The target was an acyl-CoA thioesterase from a Rhodospirillaceae bacterium.

Target sequence: MRTRAGTETANRISHEVDVTIQFYDVDPMNIVWHGNYVRFLEQARSELLKKIGFTYHDMNDAGFAFPVVDLRLKFIRPASFGQTVRVRATLIEWENRIRIDYLVYYIKTKENLTKGQTTQLAVDMQTQETQFDCPPVLLERVAAMQ

Starting minibinder sequence: NDEYVEFTFEINGRPVIYLVFKSAFPPGATEEEVEERLEELAEEALEFFADPDDGPVKVKRYEIRGPLLV

Predicted complex (target, then binder):
């Protein structure tokens, strides 16, 4: 659900990355192949987590892996070779899981192109058990940024 | 590398993709438990994909692709 700036969504931690569509990203119809959006989302997620101070290194130090357990994509309009798109990743949940919303939009027109969401769960690296709660260090890092 | 279940459905004429990876399910889940959870996830996914600018959500179908997690 989209909301205006200054509501719950406007108070959340986010990060944007720019991706310029390359020839190898498109199909013969000059449309970005849908699978490449997974890679674009990953770029934005990596930078968002770095901004929070909870990279894969920090996860490992805390004793946890955070596998992606689901991925949702809605395709609104296509992107083409030579366009630069902006991927905004927004942290939506962090207490029991890491849930990130993504908006991909064309930088020139601000037109929405693709919406996405990923969910990651904490898995104890020693026991391989999924945890109900995220590690306290994540909650501390998020609180420090709010 | 990770096994997944892919839901494919259409919302207001637009295709959507929803992948649920094997790691979303505890080891030893029965087929019935997996199916029930997948239906819940499919309903939740429709809420995520709803967009007031697109009007009321109309779901055409969904398909399950890939091996079911066991």
């Amino acid at each position: 659900m989209r909301t205006r700036a200054g509501t719950e969504t406007a108070n959340r931690i986010s990060h944007e990355v720019d991706v310029t569509i390359q020839f190898y990203d498109v199909d013969p119809m000059n449309i970005v192949w849908h699978g490449n959006y997974v890679r674009f989302l990953e770029q934005a997620r990596s930078e968002l987590l770095k901004k929070i101070g909870f990279t894969y290194h920090d996860m490992n130090d805390a004793g946890f892996a955070f596998p992606v357990v689901d991925l949702r994509l809605k395709f609104i309009r296509p992107a083409s070779f030579g366009q630069t798109v902006r991927v905004r990743a927004t942290l939506i949940e962090w207490e029991n899981r890491i849930r990130i919303d993504y908006l991909v939009y064309y930088i020139k027109t601000k037109e929405n192109l693709t919406k996405g969401q990923t969910t990651q769960l904490a898995v104890d690296m020693q026991t391989q058990e999924t945890q109900f709660d995220c590690p306290p260090v994540l909650l501390e890092r998020v609180a420090a940024m709010q | 590398n990770d096994e997944y279940v892919e839901f494919t459905f259409e919302i207001n004429g637009r295709p959507v993709i929803y992948l649920v990876f094997k790691s979303a399910f505890p080891p030893g889940a029965t087929e019935e438990e997996v199916e029930e959870r997948l239906e819940e996830l499919a309903e939740e996914a429709l809420e995520f994909f709803a967009d007031p600018d697109d009007g009321p959500v109309k779901v055409k179908r969904y398909e399950i692709r890939g091996p079911l997690l066991v």

Every structure and outcome described here was predicted by computation, and none was measured.

## Positions 15 and 48

The first variant placed leucine at the binder's Pro15 and tyrosine at Phe48, and the modelled interface improved. In the second strand, proline had only grazed the target's Lys74 and Phe75, whereas leucine packed against Phe75 and formed a backbone hydrogen bond with it. Proline lacks an amide hydrogen, so its removal plausibly extended the strand pairing. In the helix, Phe48 had rested on the target's Arg72, Gly116 and Gln117, while tyrosine lightly touched Arg72, Asp101 and Gln117. Neither change was isolated, and both entered the template, the design on which subsequent variants were built.

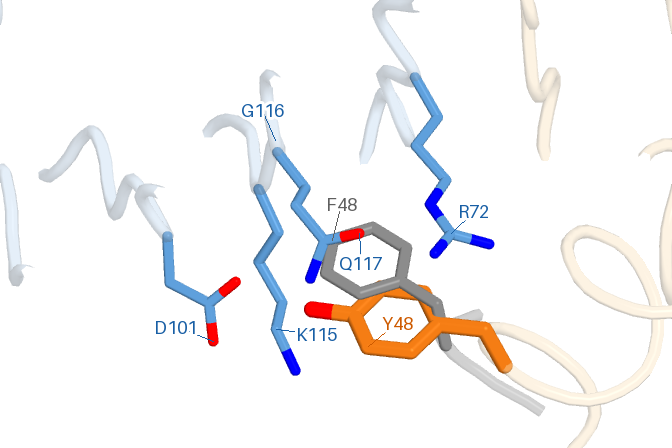
Tyrosine (new, orange) in place of Phe48 (old, gray), with target residues Arg72, Asp101, Lys115, Gly116 and Gln117 in blue. Throughout, dashed lines are the polar contacts of just the one model drawn; only those that persist from model to model count as bonds in the text.

## Positions 21 and 49

Tyrosine in place of Phe21, with valine in place of Phe49, brought a large predicted loss and left no reliable binding pose. Phe21 had covered the target's Val68, Val69 and Asp70 from the strand, and Phe49 had lain against Arg72, Leu73 and Lys74 from the helix. Valine's shorter reach or the added hydroxyl could have been responsible.

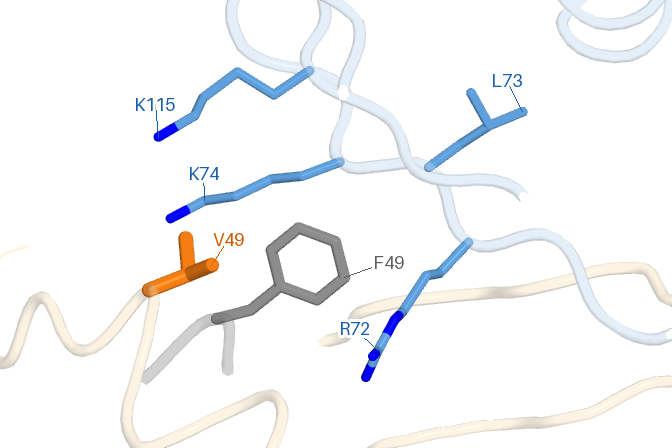
Valine in place of Phe49, overlaid on the template pose near target Arg72, Leu73, Lys74 and Lys115.

## Positions 41 and 44

With histidine in place of Leu41 and glutamine in place of Glu44, the modelled interface deteriorated and the binder's placement became uncertain. These helix residues had only brushed the target's Asp70 and Arg72, respectively. Removing a negative charge near arginine, or a leucine that supported the fold, may have mattered.

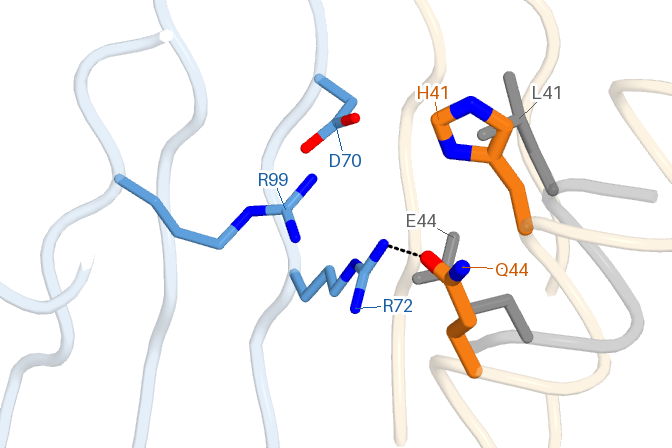
Histidine and glutamine in place of Leu41 and Glu44, near target Asp70, Arg72 and Arg99.

## Positions 15 and 21

Isoleucine in place of Leu15 and leucine in place of Phe21 gave a predicted loss, with no dependable pose. The original residues had paired with the target's Phe75 and Val69 near opposite ends of the strand. Both replacements were hydrophobic, suggesting that shape mattered at one or both sites.

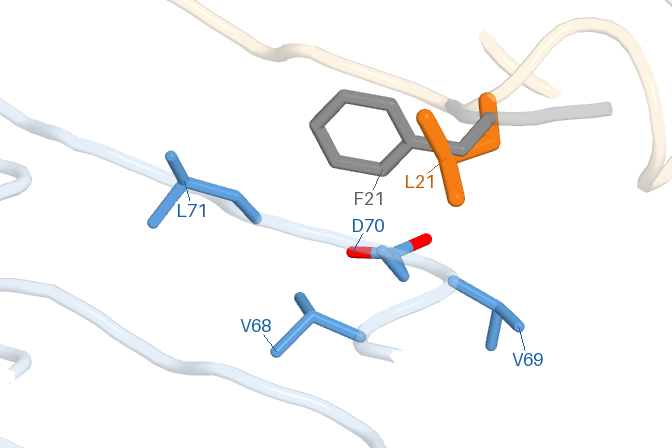
Leucine in place of Phe21, beside target Val68, Val69, Asp70 and Leu71.

## Positions 14 and 22

The modelled interface improved with lysine in place of Arg14 and arginine in place of Lys22. Lys14 retained arginine's packing against the target's Lys74 and Ile76 and added a hydrogen bond to the Ile76 backbone. Loop position 22 had no stable target contact with either residue. The new bond offered a possible explanation, although the changes were not separated. Both were carried forward.

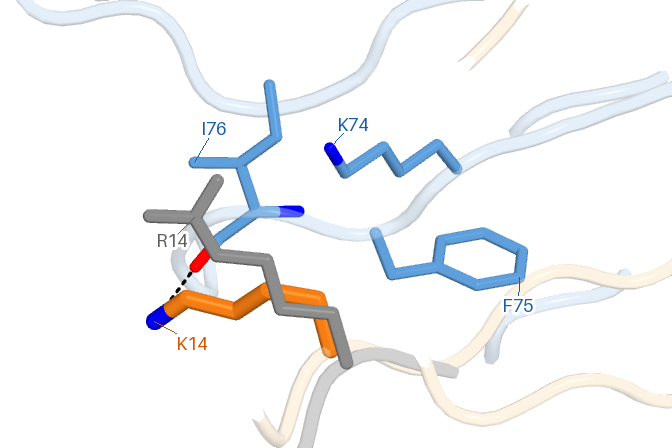
Lysine in place of Arg14, beside target Lys74, Phe75 and Ile76.

## Position 20

Leucine in place of Val20 caused a large predicted loss. Both side chains only skimmed the target's Val69 and Asp70. Elsewhere, the binder's Tyr48 lost its packing on the target's Arg72, which formed a salt bridge with the binder's Glu44. The effect was probably indirect, since valine favors strands and the longer leucine may have displaced the neighboring helix.

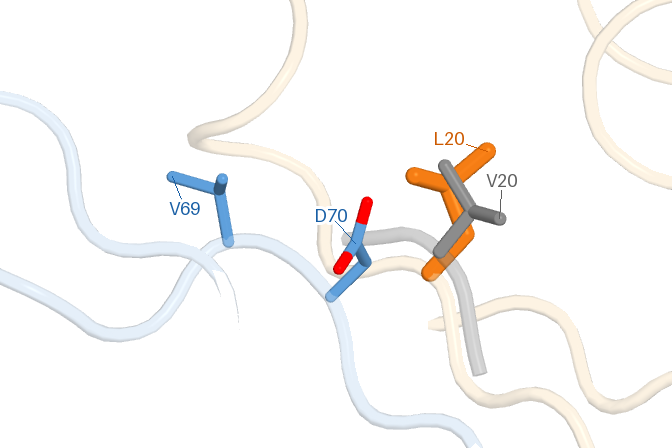
Leucine in place of Val20, near target Val69 and Asp70.

## Position 48

Restoring phenylalanine in place of Tyr48 made the modelled interface deteriorate sharply. In the current template, tyrosine packed against the target's Arg72, Asp101, Lys115 and Gln117 and formed hydrogen bonds with Asp101 and the Gly116 backbone. Phenylalanine kept only the packing on Arg72 and Gln117. Because the residues differ by just a hydroxyl, this variant pointed to that group as an anchor in a polar patch.

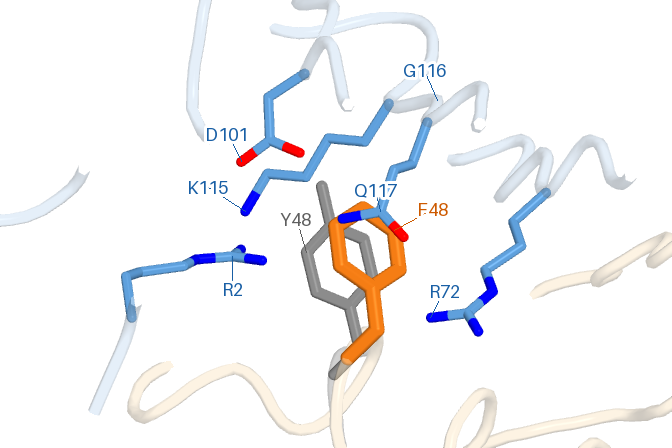
Phenylalanine in place of Tyr48, among target Arg72, Asp101, Lys115, Gly116 and Gln117.

## Positions 44 and 54

A large predicted loss followed from arginine in place of Glu44 and proline in place of Asp54, and no credible pose emerged. The acidic residues had lain at the fringes of the target's Arg72 and Lys74, respectively. Removing both negative charges and adding a positive one probably suited this basic surface poorly, although proline might also have distorted its loop.

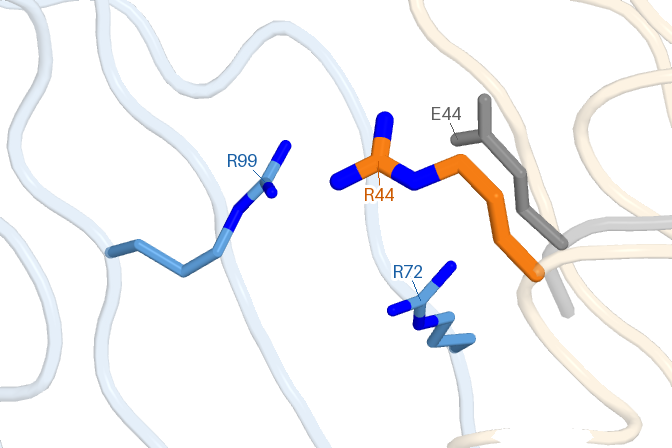
Arginine in place of Glu44, overlaid on the template pose near target Arg72 and Arg99.

## Positions 48 and 49

Isoleucine in place of Tyr48, combined with tyrosine in place of Phe49, produced a marked deterioration of the modelled interface. Ile48 made no lasting target contact, forfeiting the hydrogen bonds to Asp101 and Gly116. Tyr49 still met the target's Arg72 but lost phenylalanine's contacts with Leu73, Lys74 and Lys115. A tyrosine at the adjacent position thus did not compensate.

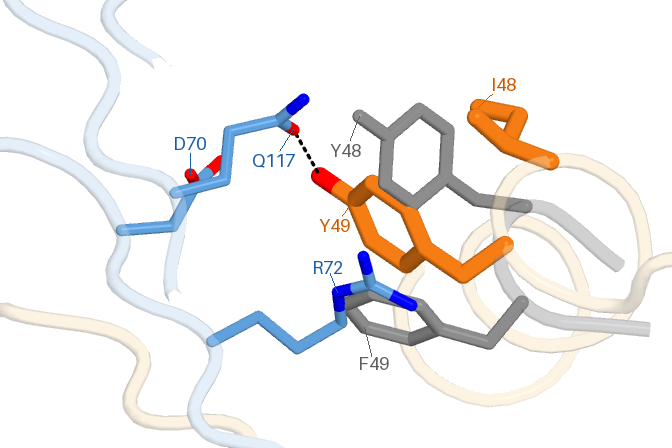
Isoleucine and tyrosine in place of Tyr48 and Phe49, with the old binder overlaid on the new pose near target Asp70, Arg72 and Gln117.

## Position 54

Tyrosine in place of Asp54 was enough for a large predicted loss. The loop aspartate had been in slight contact with the target's Lys74, whereas tyrosine found no steady partner. The binder's Tyr48 also lost its hold on the target's Asp101, and Phe49 its packing on Lys115. Aspartate may have helped position the helix through charge attraction or loop geometry.

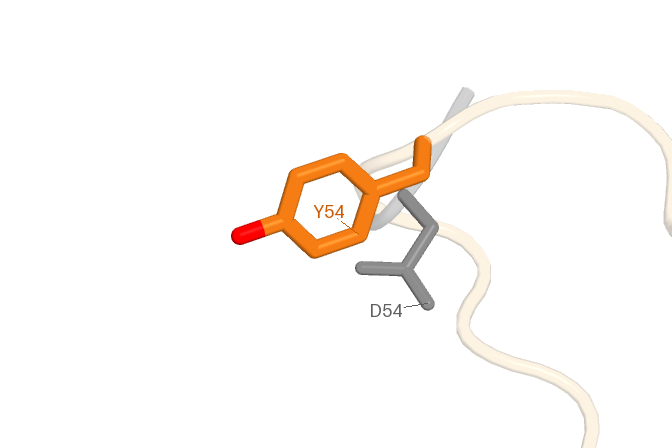
Tyrosine in place of Asp54, with the old binder overlaid on the new pose and no target residue close enough to draw.

## Positions 16 and 18

When threonine replaced Val16 and asparagine replaced Tyr18, the modelled interface deteriorated severely and the pose was unresolved. Val16 had packed on the target's Lys74, while Tyr18 had spanned Asp70, Leu71 and Arg72 and hydrogen-bonded to Asp70. The polar replacements probably offered less nonpolar surface to the long stems of lysine and arginine.

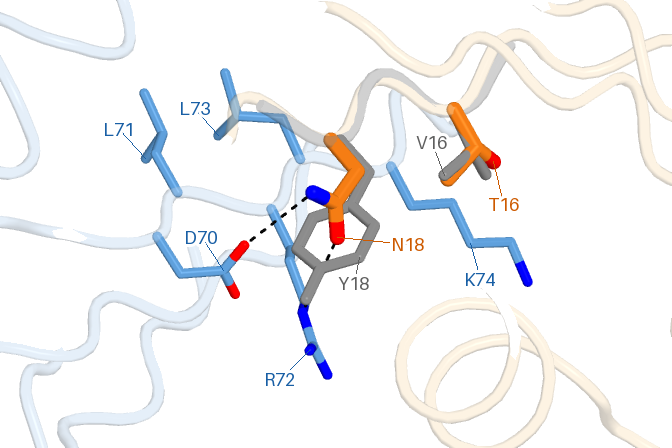
Threonine and asparagine in place of Val16 and Tyr18, along target Asp70 to Lys74.

## Positions 48 and 49 revisited

Arginine in place of Tyr48 and leucine in place of Phe49 led to a large predicted loss, without a trustworthy pose. Both aromatic rings that had flanked the target's Arg72 were gone. Arginine could in principle pair with the target's Asp101, but it also brought positive charge toward Arg72 and Lys115.

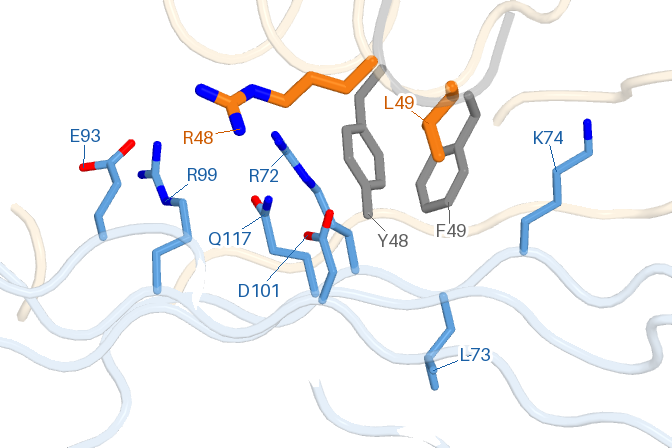
Arginine and leucine in place of Tyr48 and Phe49, overlaid on the template pose near target Arg72, Lys74, Asp101 and Gln117.

## Positions 45 and 49

Tyrosines in place of both Ala45 and Phe49 made the modelled interface deteriorate greatly, and the binder had no well-defined placement. Ala45 had sat just within reach of the target's Arg72, and Phe49 had fitted against Arg72, Leu73, Lys74 and Lys115. Enlarging either may have crowded the space between helix and target.

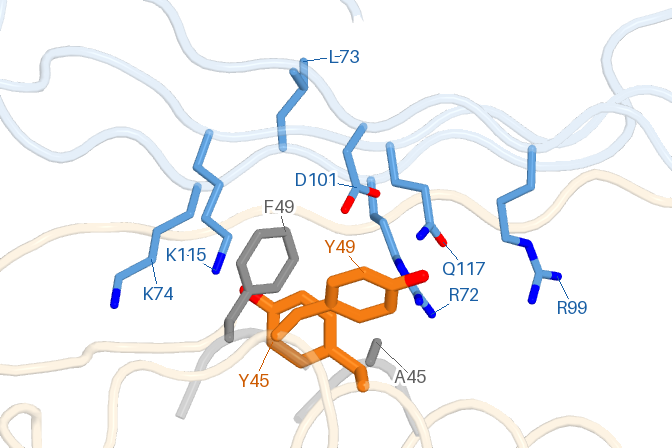
Tyrosines in place of Ala45 and Phe49, overlaid on the template pose near target Arg72, Leu73, Lys74 and Lys115.

## Positions 48 and 54

The predicted loss was large for glutamine in place of Tyr48 with asparagine in place of Asp54, and the pose could not be established. Although glutamine can form hydrogen bonds, it lacks the ring and reach with which tyrosine had engaged the target's Asp101 and Gly116. Asparagine, meanwhile, removed the negative charge near the target's Lys74.

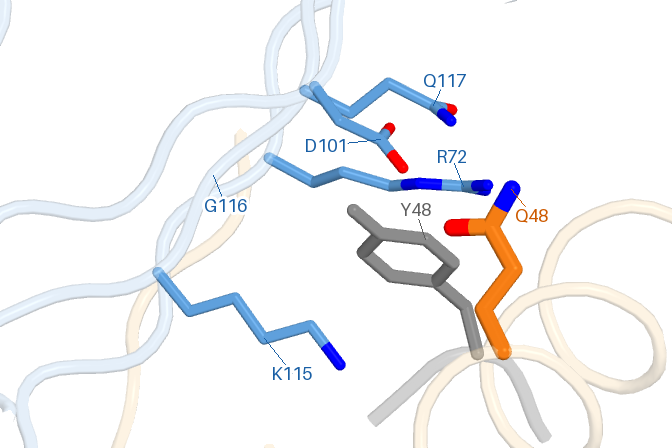
Glutamine in place of Tyr48, overlaid on the template pose near target Arg72, Asp101, Gly116 and Gln117.

## Positions 17 and 21

Valine in place of Ile17 and alanine in place of Phe21 resulted in a steep predicted loss and no convincing pose. Ile17 had packed on the target's Phe75, and Phe21 on Val68 and Val69. Their backbone hydrogen bonds to Leu73 and Val69 remained chemically possible, suggesting that strand pairing also needed hydrophobic bulk.

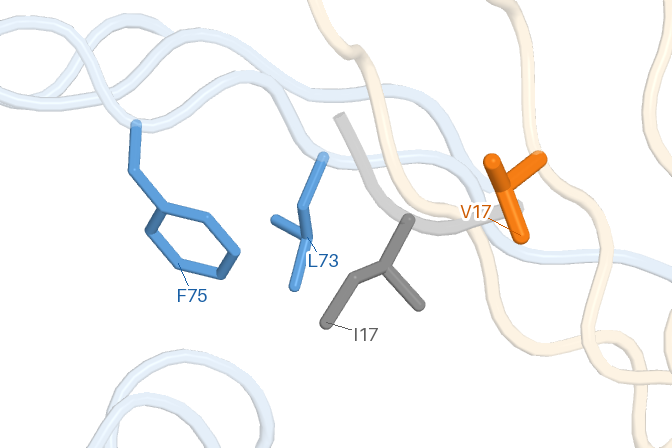
Valine in place of Ile17, overlaid on the template pose near target Leu73 and Phe75.

## Positions 11 and 31

Leucine in place of Ile11 and proline in place of Glu31 yielded a predicted gain, and both joined the template. Neither position, in the first strand and the helix respectively, contacted the target consistently before or after. The contacts therefore did not explain the gain, which may have arisen within the binder's fold.

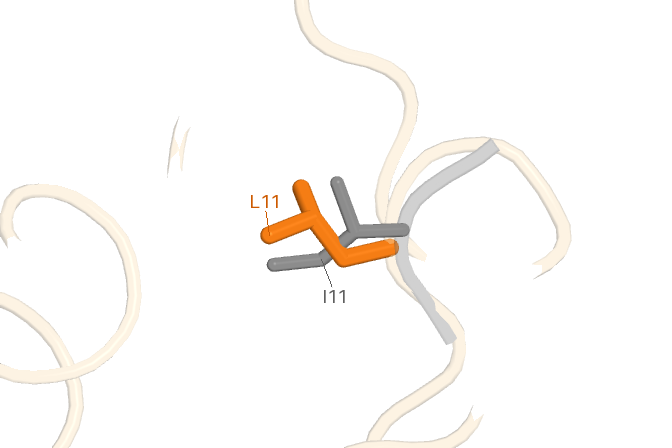
Leucine in place of Ile11, with no target residue near enough to draw.

## Positions 45 and 48

With valines in place of Ala45 and Tyr48, the modelled interface deteriorated substantially. Val45 lost alanine's light contact with the target's Arg72, and Val48 merely grazed that residue, without tyrosine's hydrogen bonds to Asp101 and Gly116. New interactions of Arg72 with the binder's Tyr18 and Glu44 did not make up the difference. Valine's poor helix propensity may also have contributed.

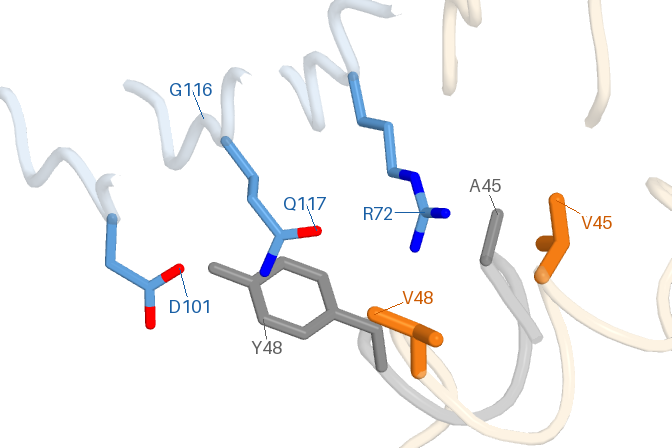
Valines in place of Ala45 and Tyr48, near target Arg72, Asp101, Gly116 and Gln117.

## Positions 17 and 44

Threonine in place of Ile17, together with serine in place of Glu44, incurred a large predicted loss and left the pose in doubt. Threonine put a hydroxyl where isoleucine had met the target's Phe75, and serine removed a charge near Arg72. Either could have weakened the fit.

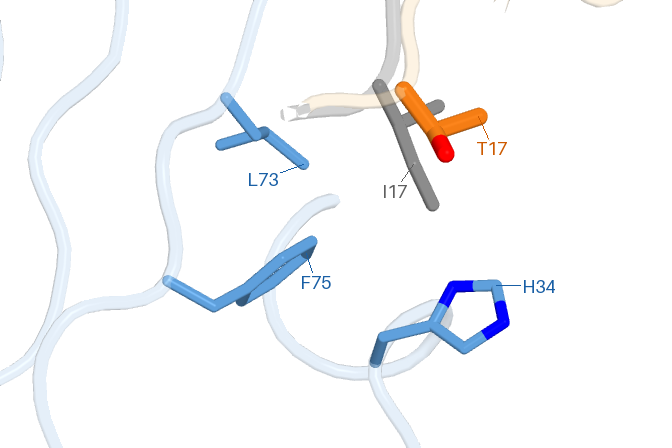
Threonine in place of Ile17, overlaid on the template pose near target His34, Leu73 and Phe75.

## Position 46

Isoleucine in place of Leu46 improved the modelled interface and was retained. Neither side chain made a persistent target contact from this helix position. Altered packing within the binder was a possible cause, but the contacts supplied no explanation.

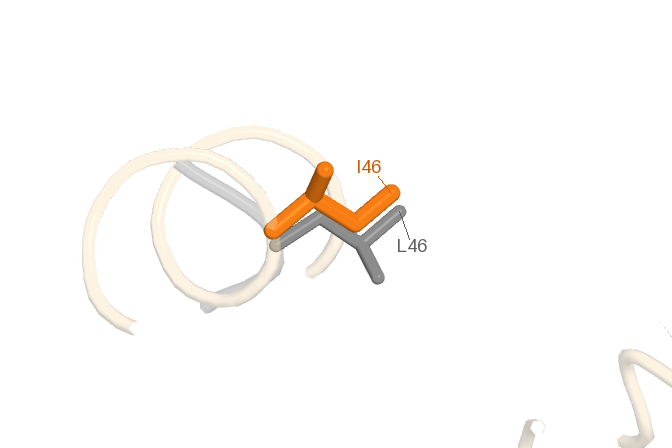
Isoleucine in place of Leu46, with no target residue within drawing range.

## The final design

The last variant was the best overall, a large predicted gain over the start with a confidently modelled interface. It carried Leu11, Lys14, Leu15, Arg22, Pro31, Ile46 and Tyr48.

Final sequence: NDEYVEFTFELNGKLVIYLVFRSAFPPGATPEEVEERLEELAEEAIEYFADPDDGPVKVKRYEIRGPLLV

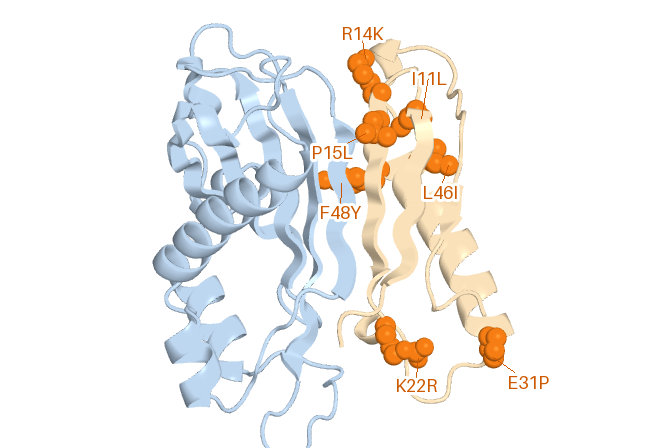
The final complex, with the target in pale blue, the binder in pale orange and side chains that differ from the start as orange spheres.

The predictions favored a binder strand paired with the target's exposed strand, with backbone hydrogen bonds from Leu15, Ile17, Leu19 and Phe21 to the target's Phe75, Leu73, Leu71 and Val69, respectively. Substantial hydrophobic side chains accompanied this pairing, with Leu15 and Ile17 on Phe75 and Phe21 on Val69. The binder's Val16 and Tyr18 covered the target's Lys74 and Arg72, while Lys14 packed on Ile76, although its hydrogen bond there did not persist.

In the binder's helix, the predictions favored tyrosine at 48, bonded to the target's Asp101 and Gly116, and phenylalanine at 49, spread across Arg72 to Lys74. They also favored aspartate at 54, which formed a salt bridge with the target's Lys74 in the final model. The clearest changes to avoid, each tested alone, were removing the hydroxyl at 48, leucine at 20 and tyrosine at 54. Paired changes argued more tentatively against smaller or more polar strand residues, added bulk at 45, replacing Phe49 and losing the negative charge at 44.